# Reading the interface of a BcsD minibinder

The starting design is a helical minibinder of 94 residues, modelled against the cellulose biosynthesis protein BcsD from Morganellaceae.

Target: MTQAENKLRDIGKDIAQRYPLPDSENIQSLESHINQVLTLFKWGFVTISPAMSELLLVHCAWPHFSANEEEANWRAASASVLEGLYEGWLTHQGGNDKMHVHRQATDAKDAFIFRYANSSSDK

Starting binder: NRRRSEFESEDLEEMFEILRRFFRALRRARGEEVDEEEVEEEVEEFFEKNLNVALRLLILKFQSPKKYERIIEKILKEAKSPEEFVEIAEELLQ

Computed backbone of the complex, before any changes:
């Protein structure tokens, strides 16, 4: 992790505290509440799926800068903010303190993939 | 107890303070009363609408602090509307 990525992740956590989610009883309502906030920000939408002892989050339709900025830098910064945002939201929904959000490598240019999982159980 | 890193980051708080200074200045230039609650509402609305621009400025702050400071200074001196804030930022972020 670079220092900038850590700071951007912290910014995401602060945004989550500023825009808290209502209590969510299941994955479907959690996804709906998150998407209501993402719609407010015009920052796309998420699909959340359970997988073993973790959640898989696929985030799409986030804004792009096509002029005057390197897209790779913007994508990486956006991913760092989203890691913090999702971790902040999920932890406050009653997640385990050992659970963290990390981006998963993907060739998809129009989607982020994140995993909410226990760090000690990651391979 | 909460860890201190779970509270507002200094970088995000600094961006919000820049936005407060901007919206206060706009109200004063229009001869309007500065109501801090209304300023906070305008700041929050601007941030929500222009999150990607705010994030680009925050990224620049880490990559090129002097260019960041120059852009912020120019915005606070010259922008006469939230739309001009965005226009100046986008032009200078090249």
């Amino acid at each position: 992790m670079t220092q900038a990525e850590n700071k951007l992740r912290d910014i995401g956590k602060d945004i989550a505290q500023r825009y808290p989610l209502p209590d969510s009883e299941n994955i479907q309502s959690l996804e709906s509440h998150i998407n209501q906030v993402l719609t407010l920000f015009k920052w796309g939408f998420v699909t959340i799926s359970p997988a073993m002892s973790e959640l898989l989050l696929v985030h799409c339709a986030w804004p792009h800068f096509s002029a005057n900025e390197e897209e790779a830098n913007w994508r990486a910064a956006s991913a760092s903010v989203l890691e913090g945002l999702y971790e902040g939201w999920l932890t406050h929904q009653g997640g385990n303190d050992k659970m963290h959000v990390h981006r998963q490598a993907t060739d998809a240019k129009d989607a982020f993939i994140f995993r909410y999982a226990n760090s000690s159980s990651d391979k | 107890n909460r860890r201190r890193s779970e509270f507002e980051s200094e970088d995000l708080e600094e961006m919000f303070e820049i936005l407060r200074r901007f919206f206060r200045a706009l109200r004063r230039a229009r001869g309007e009363e500065v109501d801090e609650e209304e300023v906070e509402e305008e700041v929050e609305e601007f941030f929500e609408k222009n999150l990607n621009v705010a994030l680009r400025l925050l990224i620049l702050k880490f990559q090129s602090p002097k260019k960041y400071e120059r852009i912020i200074e120019k915005i606070l001196k010259e922008a006469k509307s939230p739309e001009e804030f965005v226009e100046i930022a986008e032009e200078l972020l090249q």

The binder's first helix lies along target K7, D14 and R18. Its second sets L51 against target F41 and W43, while L55, R56 and I59 gather around target W74. All structures and binding outcomes here come from computation, not measurement. Each candidate applies its swaps to the working design, the best so far, and is compared with it.

## 1. D11H, L12F, R56D

What do these swaps do to binding?

Prediction: They weaken it greatly. No reliable pose emerges. Previously, D11 paired with target K7, L12 touched target D14, and R56 lay against target F65 and W74. A short, charged aspartate may suit those rings poorly, but the swaps cannot be separated.

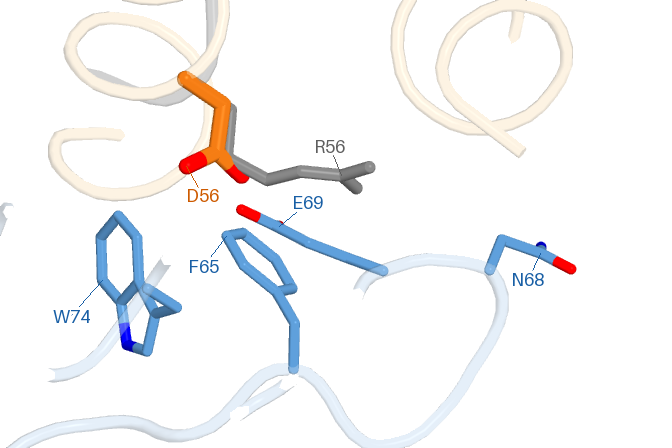
R56D laid onto the earlier pose near target F65 and W74, with the old side chain gray, the new one orange and target residues blue. The close-ups each come from a single predicted structure, whose polar contacts are dashed; the description keeps to bonds found in a majority of the models.

## 2. L51S

Does L51S make a better binder than the working design?

Prediction: Yes, a far better one. Serine keeps leucine's contacts with target F41 and W43 and adds a hydrogen bond to the F41 backbone. Binder L12 and F47 gain packing, although D11 loses its salt bridge. The smaller residue may let the helix settle closer. This becomes the working design.

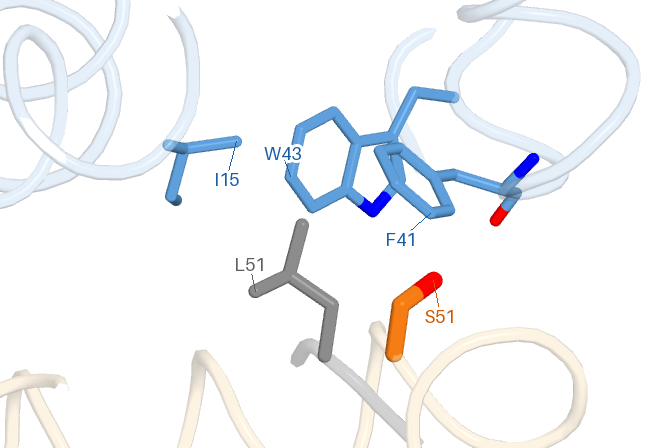
L51S beside target F41 and W43.

## 3. L12F, N52D, R56F

What would you anticipate from these swaps?

Prediction: A steep decline. Both phenylalanines keep their predecessors' contacts, but D52 loses asparagine's hydrogen bond to target W43 and its packing on target P63. Charge beside this nonpolar patch, or extra bulk at 12, could be responsible.

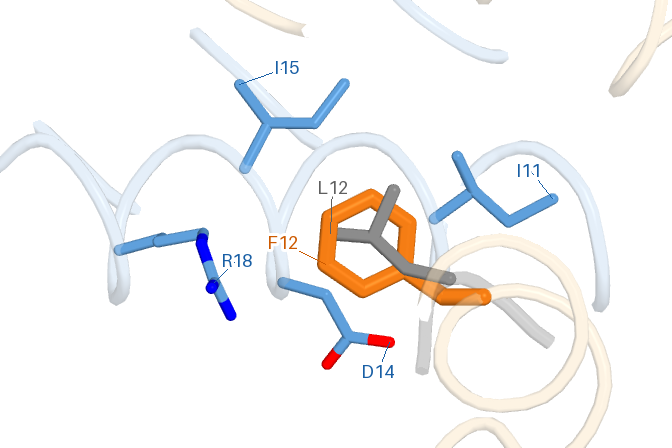
L12F with target I11, D14, I15 and R18.

## 4. L12Q, E48R, K49R, Q94S

Does this candidate retain, exceed or fall short of the working design's binding?

Prediction: It falls far short. Q12 only grazes the helix that leucine covered at target D14, I15 and R18. R48 keeps target F41 but loses Y19 and L40. Positions 49 and 94 had little contact, so the lost packing at 12 and 48 is the likelier cause.

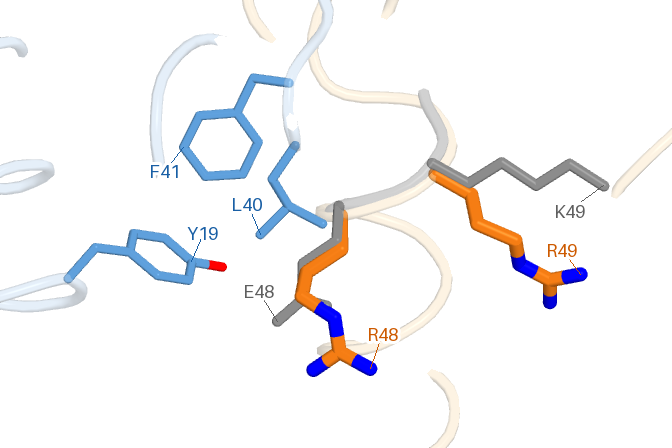
E48R and K49R near target Y19, L40 and F41.

## 5. E48A

What is the likely effect of E48A?

Prediction: No real change. Alanine gives up glutamate's hydrogen bond to target Y19 but still touches target L40 and F41, while the backbone of binder E44 bonds to Y19. The glutamate appears dispensable. The swap is not kept.

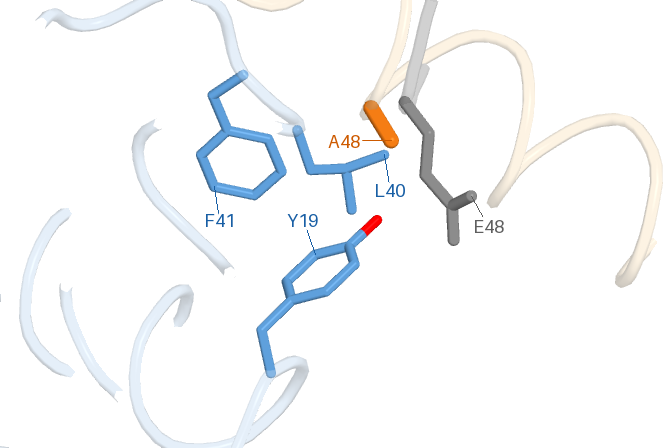
E48A beside target Y19, L40 and F41.

## 6. S9A, F16Y, S51A, R56Y

Is the effect on affinity positive, negative or null?

Prediction: Null. A9 and A51 keep touching target D14 and F41, respectively, without serine's hydrogen bonds. Y16 still meets target R18, and Y56 target F65 and W74. Unless other swaps compensate, small size may matter more at 51 than the hydroxyl. None is adopted.

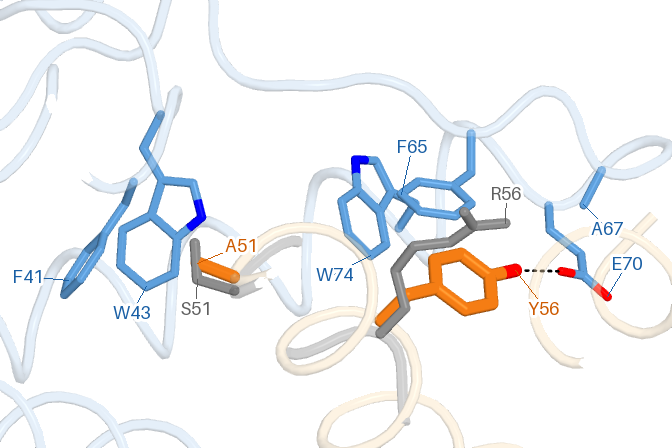
R56Y and S51A with target F41, W43, F65 and W74.

## 7. R4L, D11E, L12I, E48T

What happens to binding with these swaps?

Prediction: It weakens. Position 4 stays uninvolved, and E11 still touches target I11. Branched I12 trades target R18 for I11, and binder E13 loses its salt bridge to R18. T48 keeps its packing but drops the hydrogen bond to target Y19. A looser hold on R18 may explain the loss.

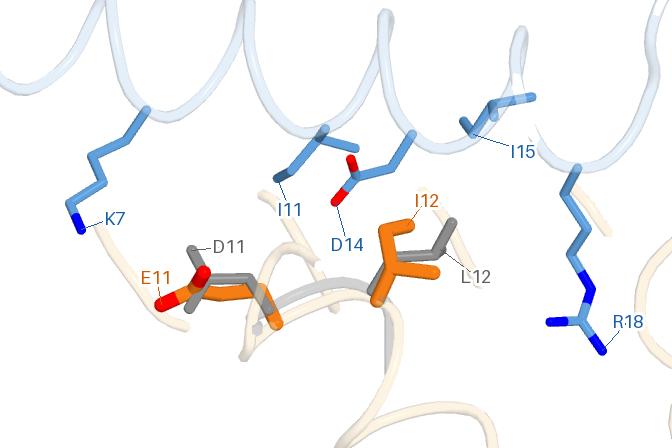
L12I and D11E near target I11, D14, I15 and R18.

## 8. E6V, F47K, L58G

Is this candidate the better binder?

Prediction: No, it is much poorer, with no dependable pose. E6 had no lasting contact, but F47 covered target Y19 and F41, and L58 covered target I11. Lysine brings charge to an aromatic patch, while glycine removes packing and can destabilize a helix. Either could be costly.

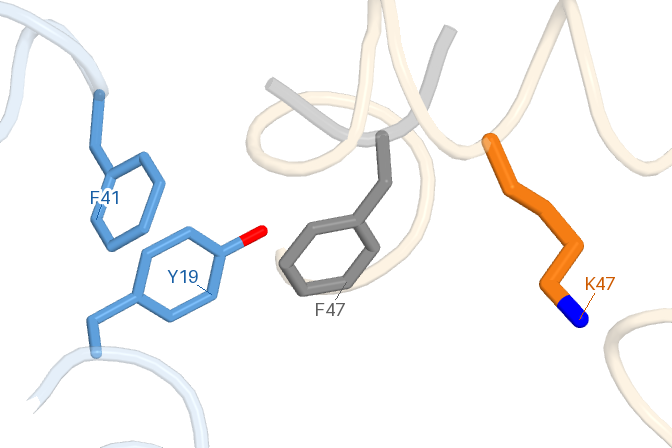
F47K with target Y19 and F41.

## 9. E6Y, E13K, F16Y, L55K

What outcome would you expect here?

Prediction: A large decline, with the pose left uncertain. L55 sat among target W43, W62, W74 and V81, where lysine would probably bury a charge. K13 replaces the salt-bridge partner of target R18 with a like charge. Both look more suspect than Y6, at a site without contact, or the previously tolerated Y16.

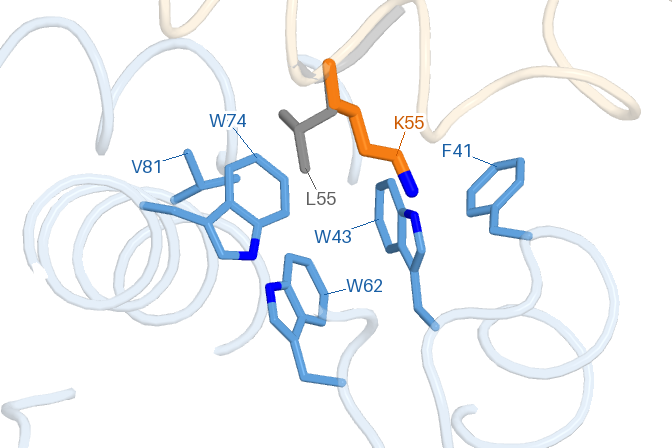
L55K laid onto the earlier pose among target W43, W62, W74 and V81.

## 10. R3Y

Does R3Y retain, exceed or fall short of current binding?

Prediction: It retains it. Neither side chain holds a contact from this loop. Elsewhere, the hydrogen bond to target Y19 passes from binder E48 to E44. The working design stands.

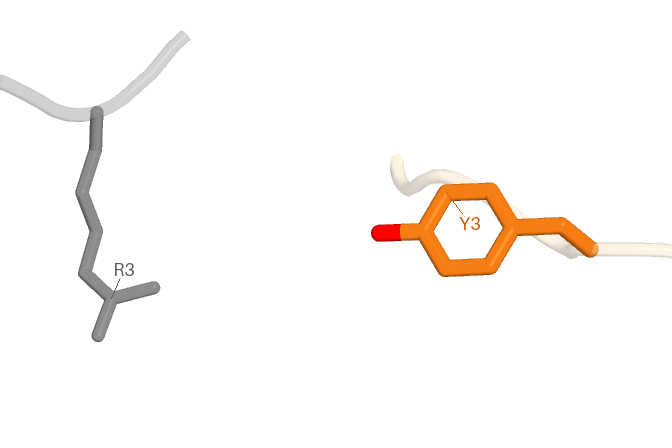
R3Y, with the old binder laid onto the new pose and no target residue near enough to draw.

## 11. E6S, N52L, L93P

What are these swaps likely to do?

Prediction: Very little. L52 exchanges the hydrogen bond to target W43 for packing on target W74, keeping target P63. Nonpolar contact may offset the lost bond. P93 reaches target E70, and S6 stays clear. None carries forward.

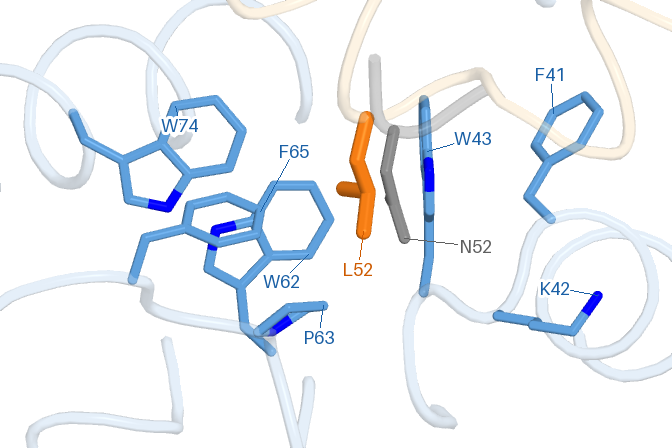
N52L near target W43, P63 and W74.

## 12. E44L, Q63L, S64Y

Is the change in affinity positive, negative or null?

Prediction: Positive. L63 rests against target N73 and W74, where glutamine only brushed that helix. Y64 reaches target E70, which serine did not, and L44 grazes target Y19. Broader coverage at the interface's edge plausibly helps, though no swap is isolated. All three join the working design.

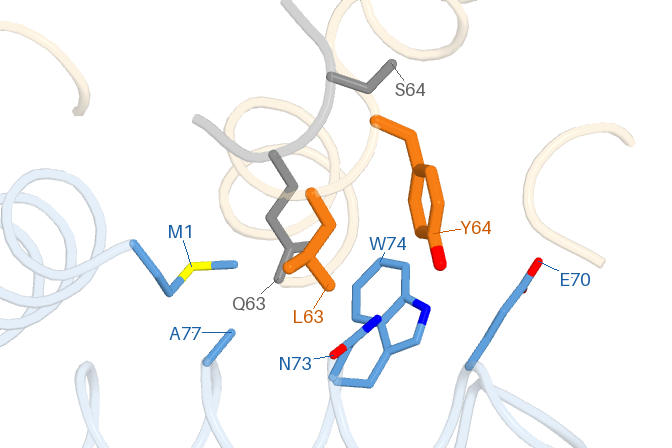
Q63L and S64Y with target E70, N73 and W74.

## 13. F62V

What does F62V do to binding?

Prediction: Nothing notable. Valine loses the ring's reach to target I11 but keeps target A4, K7 and L8, so a smaller hydrophobic group seems sufficient. The working design keeps F62.

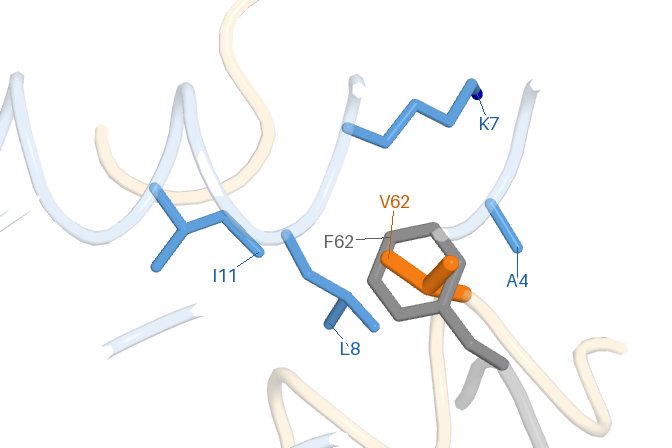
F62V against target A4, K7, L8 and I11.

## 14. E8K, L12D, F62L

Does this candidate outperform the working design?

Prediction: No, it is far poorer. D12 forms a salt bridge with target R18 but also places negative charge beside target D14, where leucine was neutral. Repulsion is a plausible cause. L62 also loses target A4 and I11, while position 8 still only skims D14.

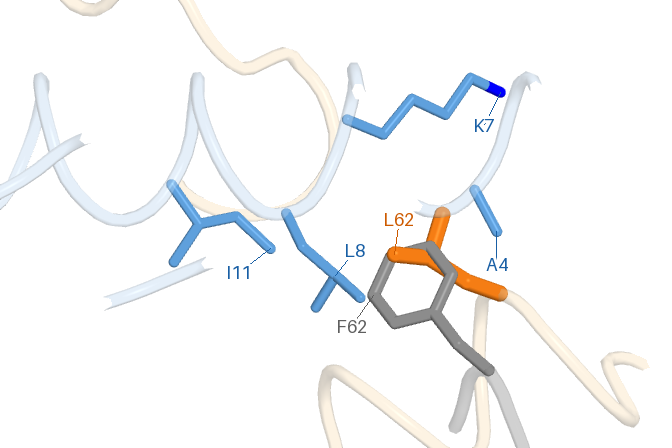
F62L near target A4, K7, L8 and I11.

## 15. R3Y, E48A, F62V, E73K

What would you anticipate from this combination?

Prediction: An improvement. A48 loses the hydrogen bond to target Y19 but adds packing on target L40 and F41, and the backbone of binder L44 bonds to Y19. V62 again gives up target I11. Y3 and K73 make no lasting contact. The first three swaps were each neutral alone, and the contacts do not clearly explain the gain. All four carry forward.

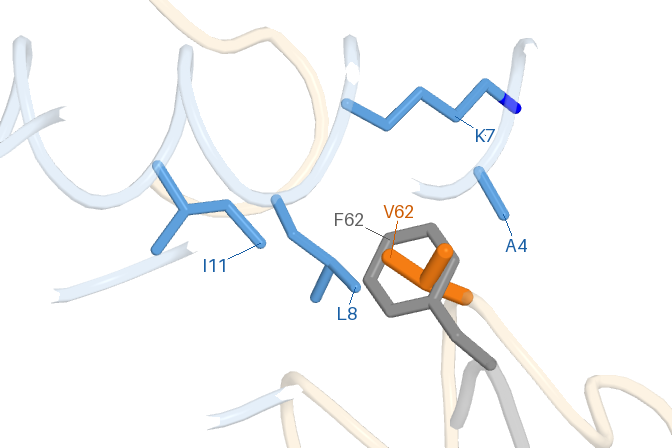
F62V with target A4, K7, L8 and I11.

## 16. E6Q, E13N, L55V, L92F

Does this candidate retain, exceed or fall short of current binding?

Prediction: It falls short. Shorter V55 keeps target W43 but loses target W62 and V81. N13 turns the salt bridge with target R18 into a hydrogen bond. Either may weaken the interface, whereas positions 6 and 92 hardly participate. The working design stays.

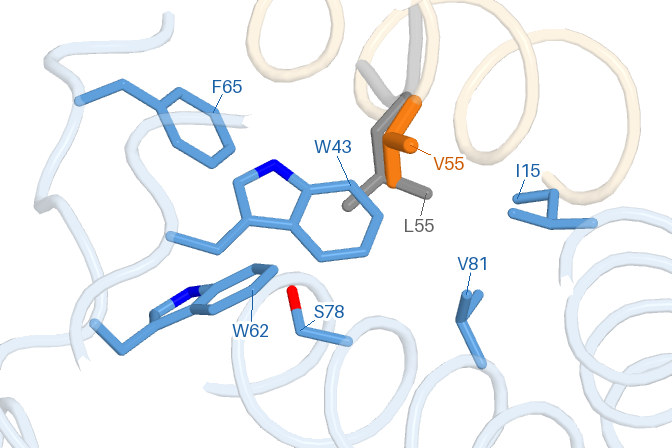
L55V near target W43, W62 and V81.

## 17. L12Y, A48L, K49I, Y64N

What is the likely effect of these swaps?

Prediction: A large loss. Y12 and L48 keep the old contacts, but binder S9, D11 and L44 lose packing, suggesting that added bulk shifts the fit. N64 and I49 lose the faint contacts of their predecessors. No single swap can be blamed.

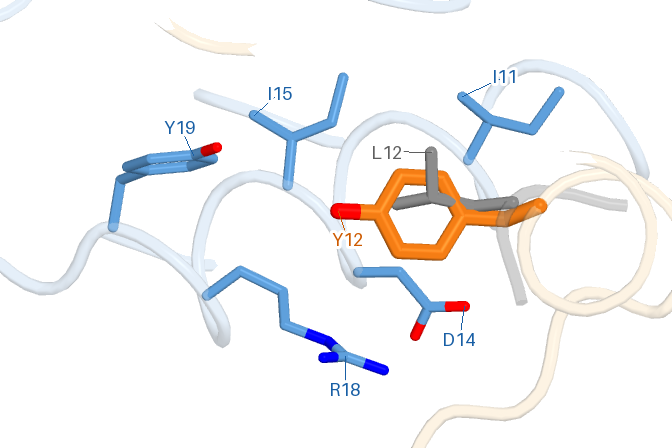
L12Y beside target I11, D14, I15 and R18.

## What this target wants

Candidate 15 is the best overall, with a confidently modelled interface and predicted binding far better than the start. It carries R3Y, E44L, E48A, L51S, F62V, Q63L, S64Y and E73K.

Final binder: NRYRSEFESEDLEEMFEILRRFFRALRRARGEEVDEEEVEEEVLEFFAKNSNVALRLLILKVLYPKKYERIIKKILKEAKSPEEFVEIAEELLQ

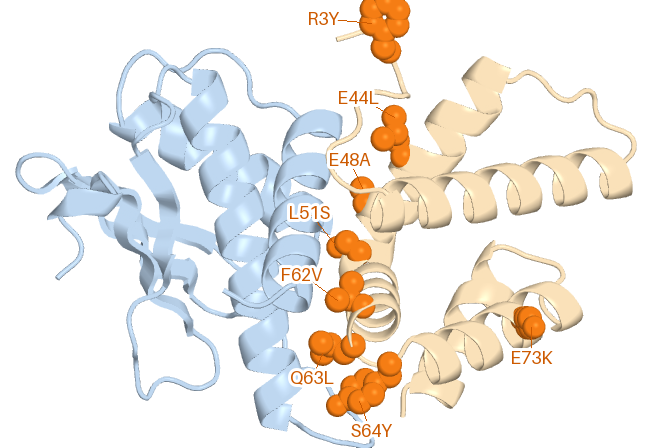
The final complex, with the target pale blue, the binder pale orange and side chains that differ from the start as orange spheres.

The predictions most clearly favor a small residue at binder position 51, against target F41 and W43. Serine there is the only swap that helps alone, and alanine appears tolerable.

Around it, they favor hydrophobic packing: F47 on target I15 and Y19, L55 among target W43, W62 and V81, L58 on target I11, and I59 on target W74. Alanine suffices at 48 and valine at 62, while L44, L63 and Y64 help as a group. On the first helix, they favor E13 paired with target R18 and leucine at 12, where every replacement occurs in a poorer candidate.

Though the evidence comes from combined swaps, the predictions argue against lysine at 13, 47 or 55, aspartate at 12, 52 or 56, added bulk at 12 or 48, and shortening L55 or L58.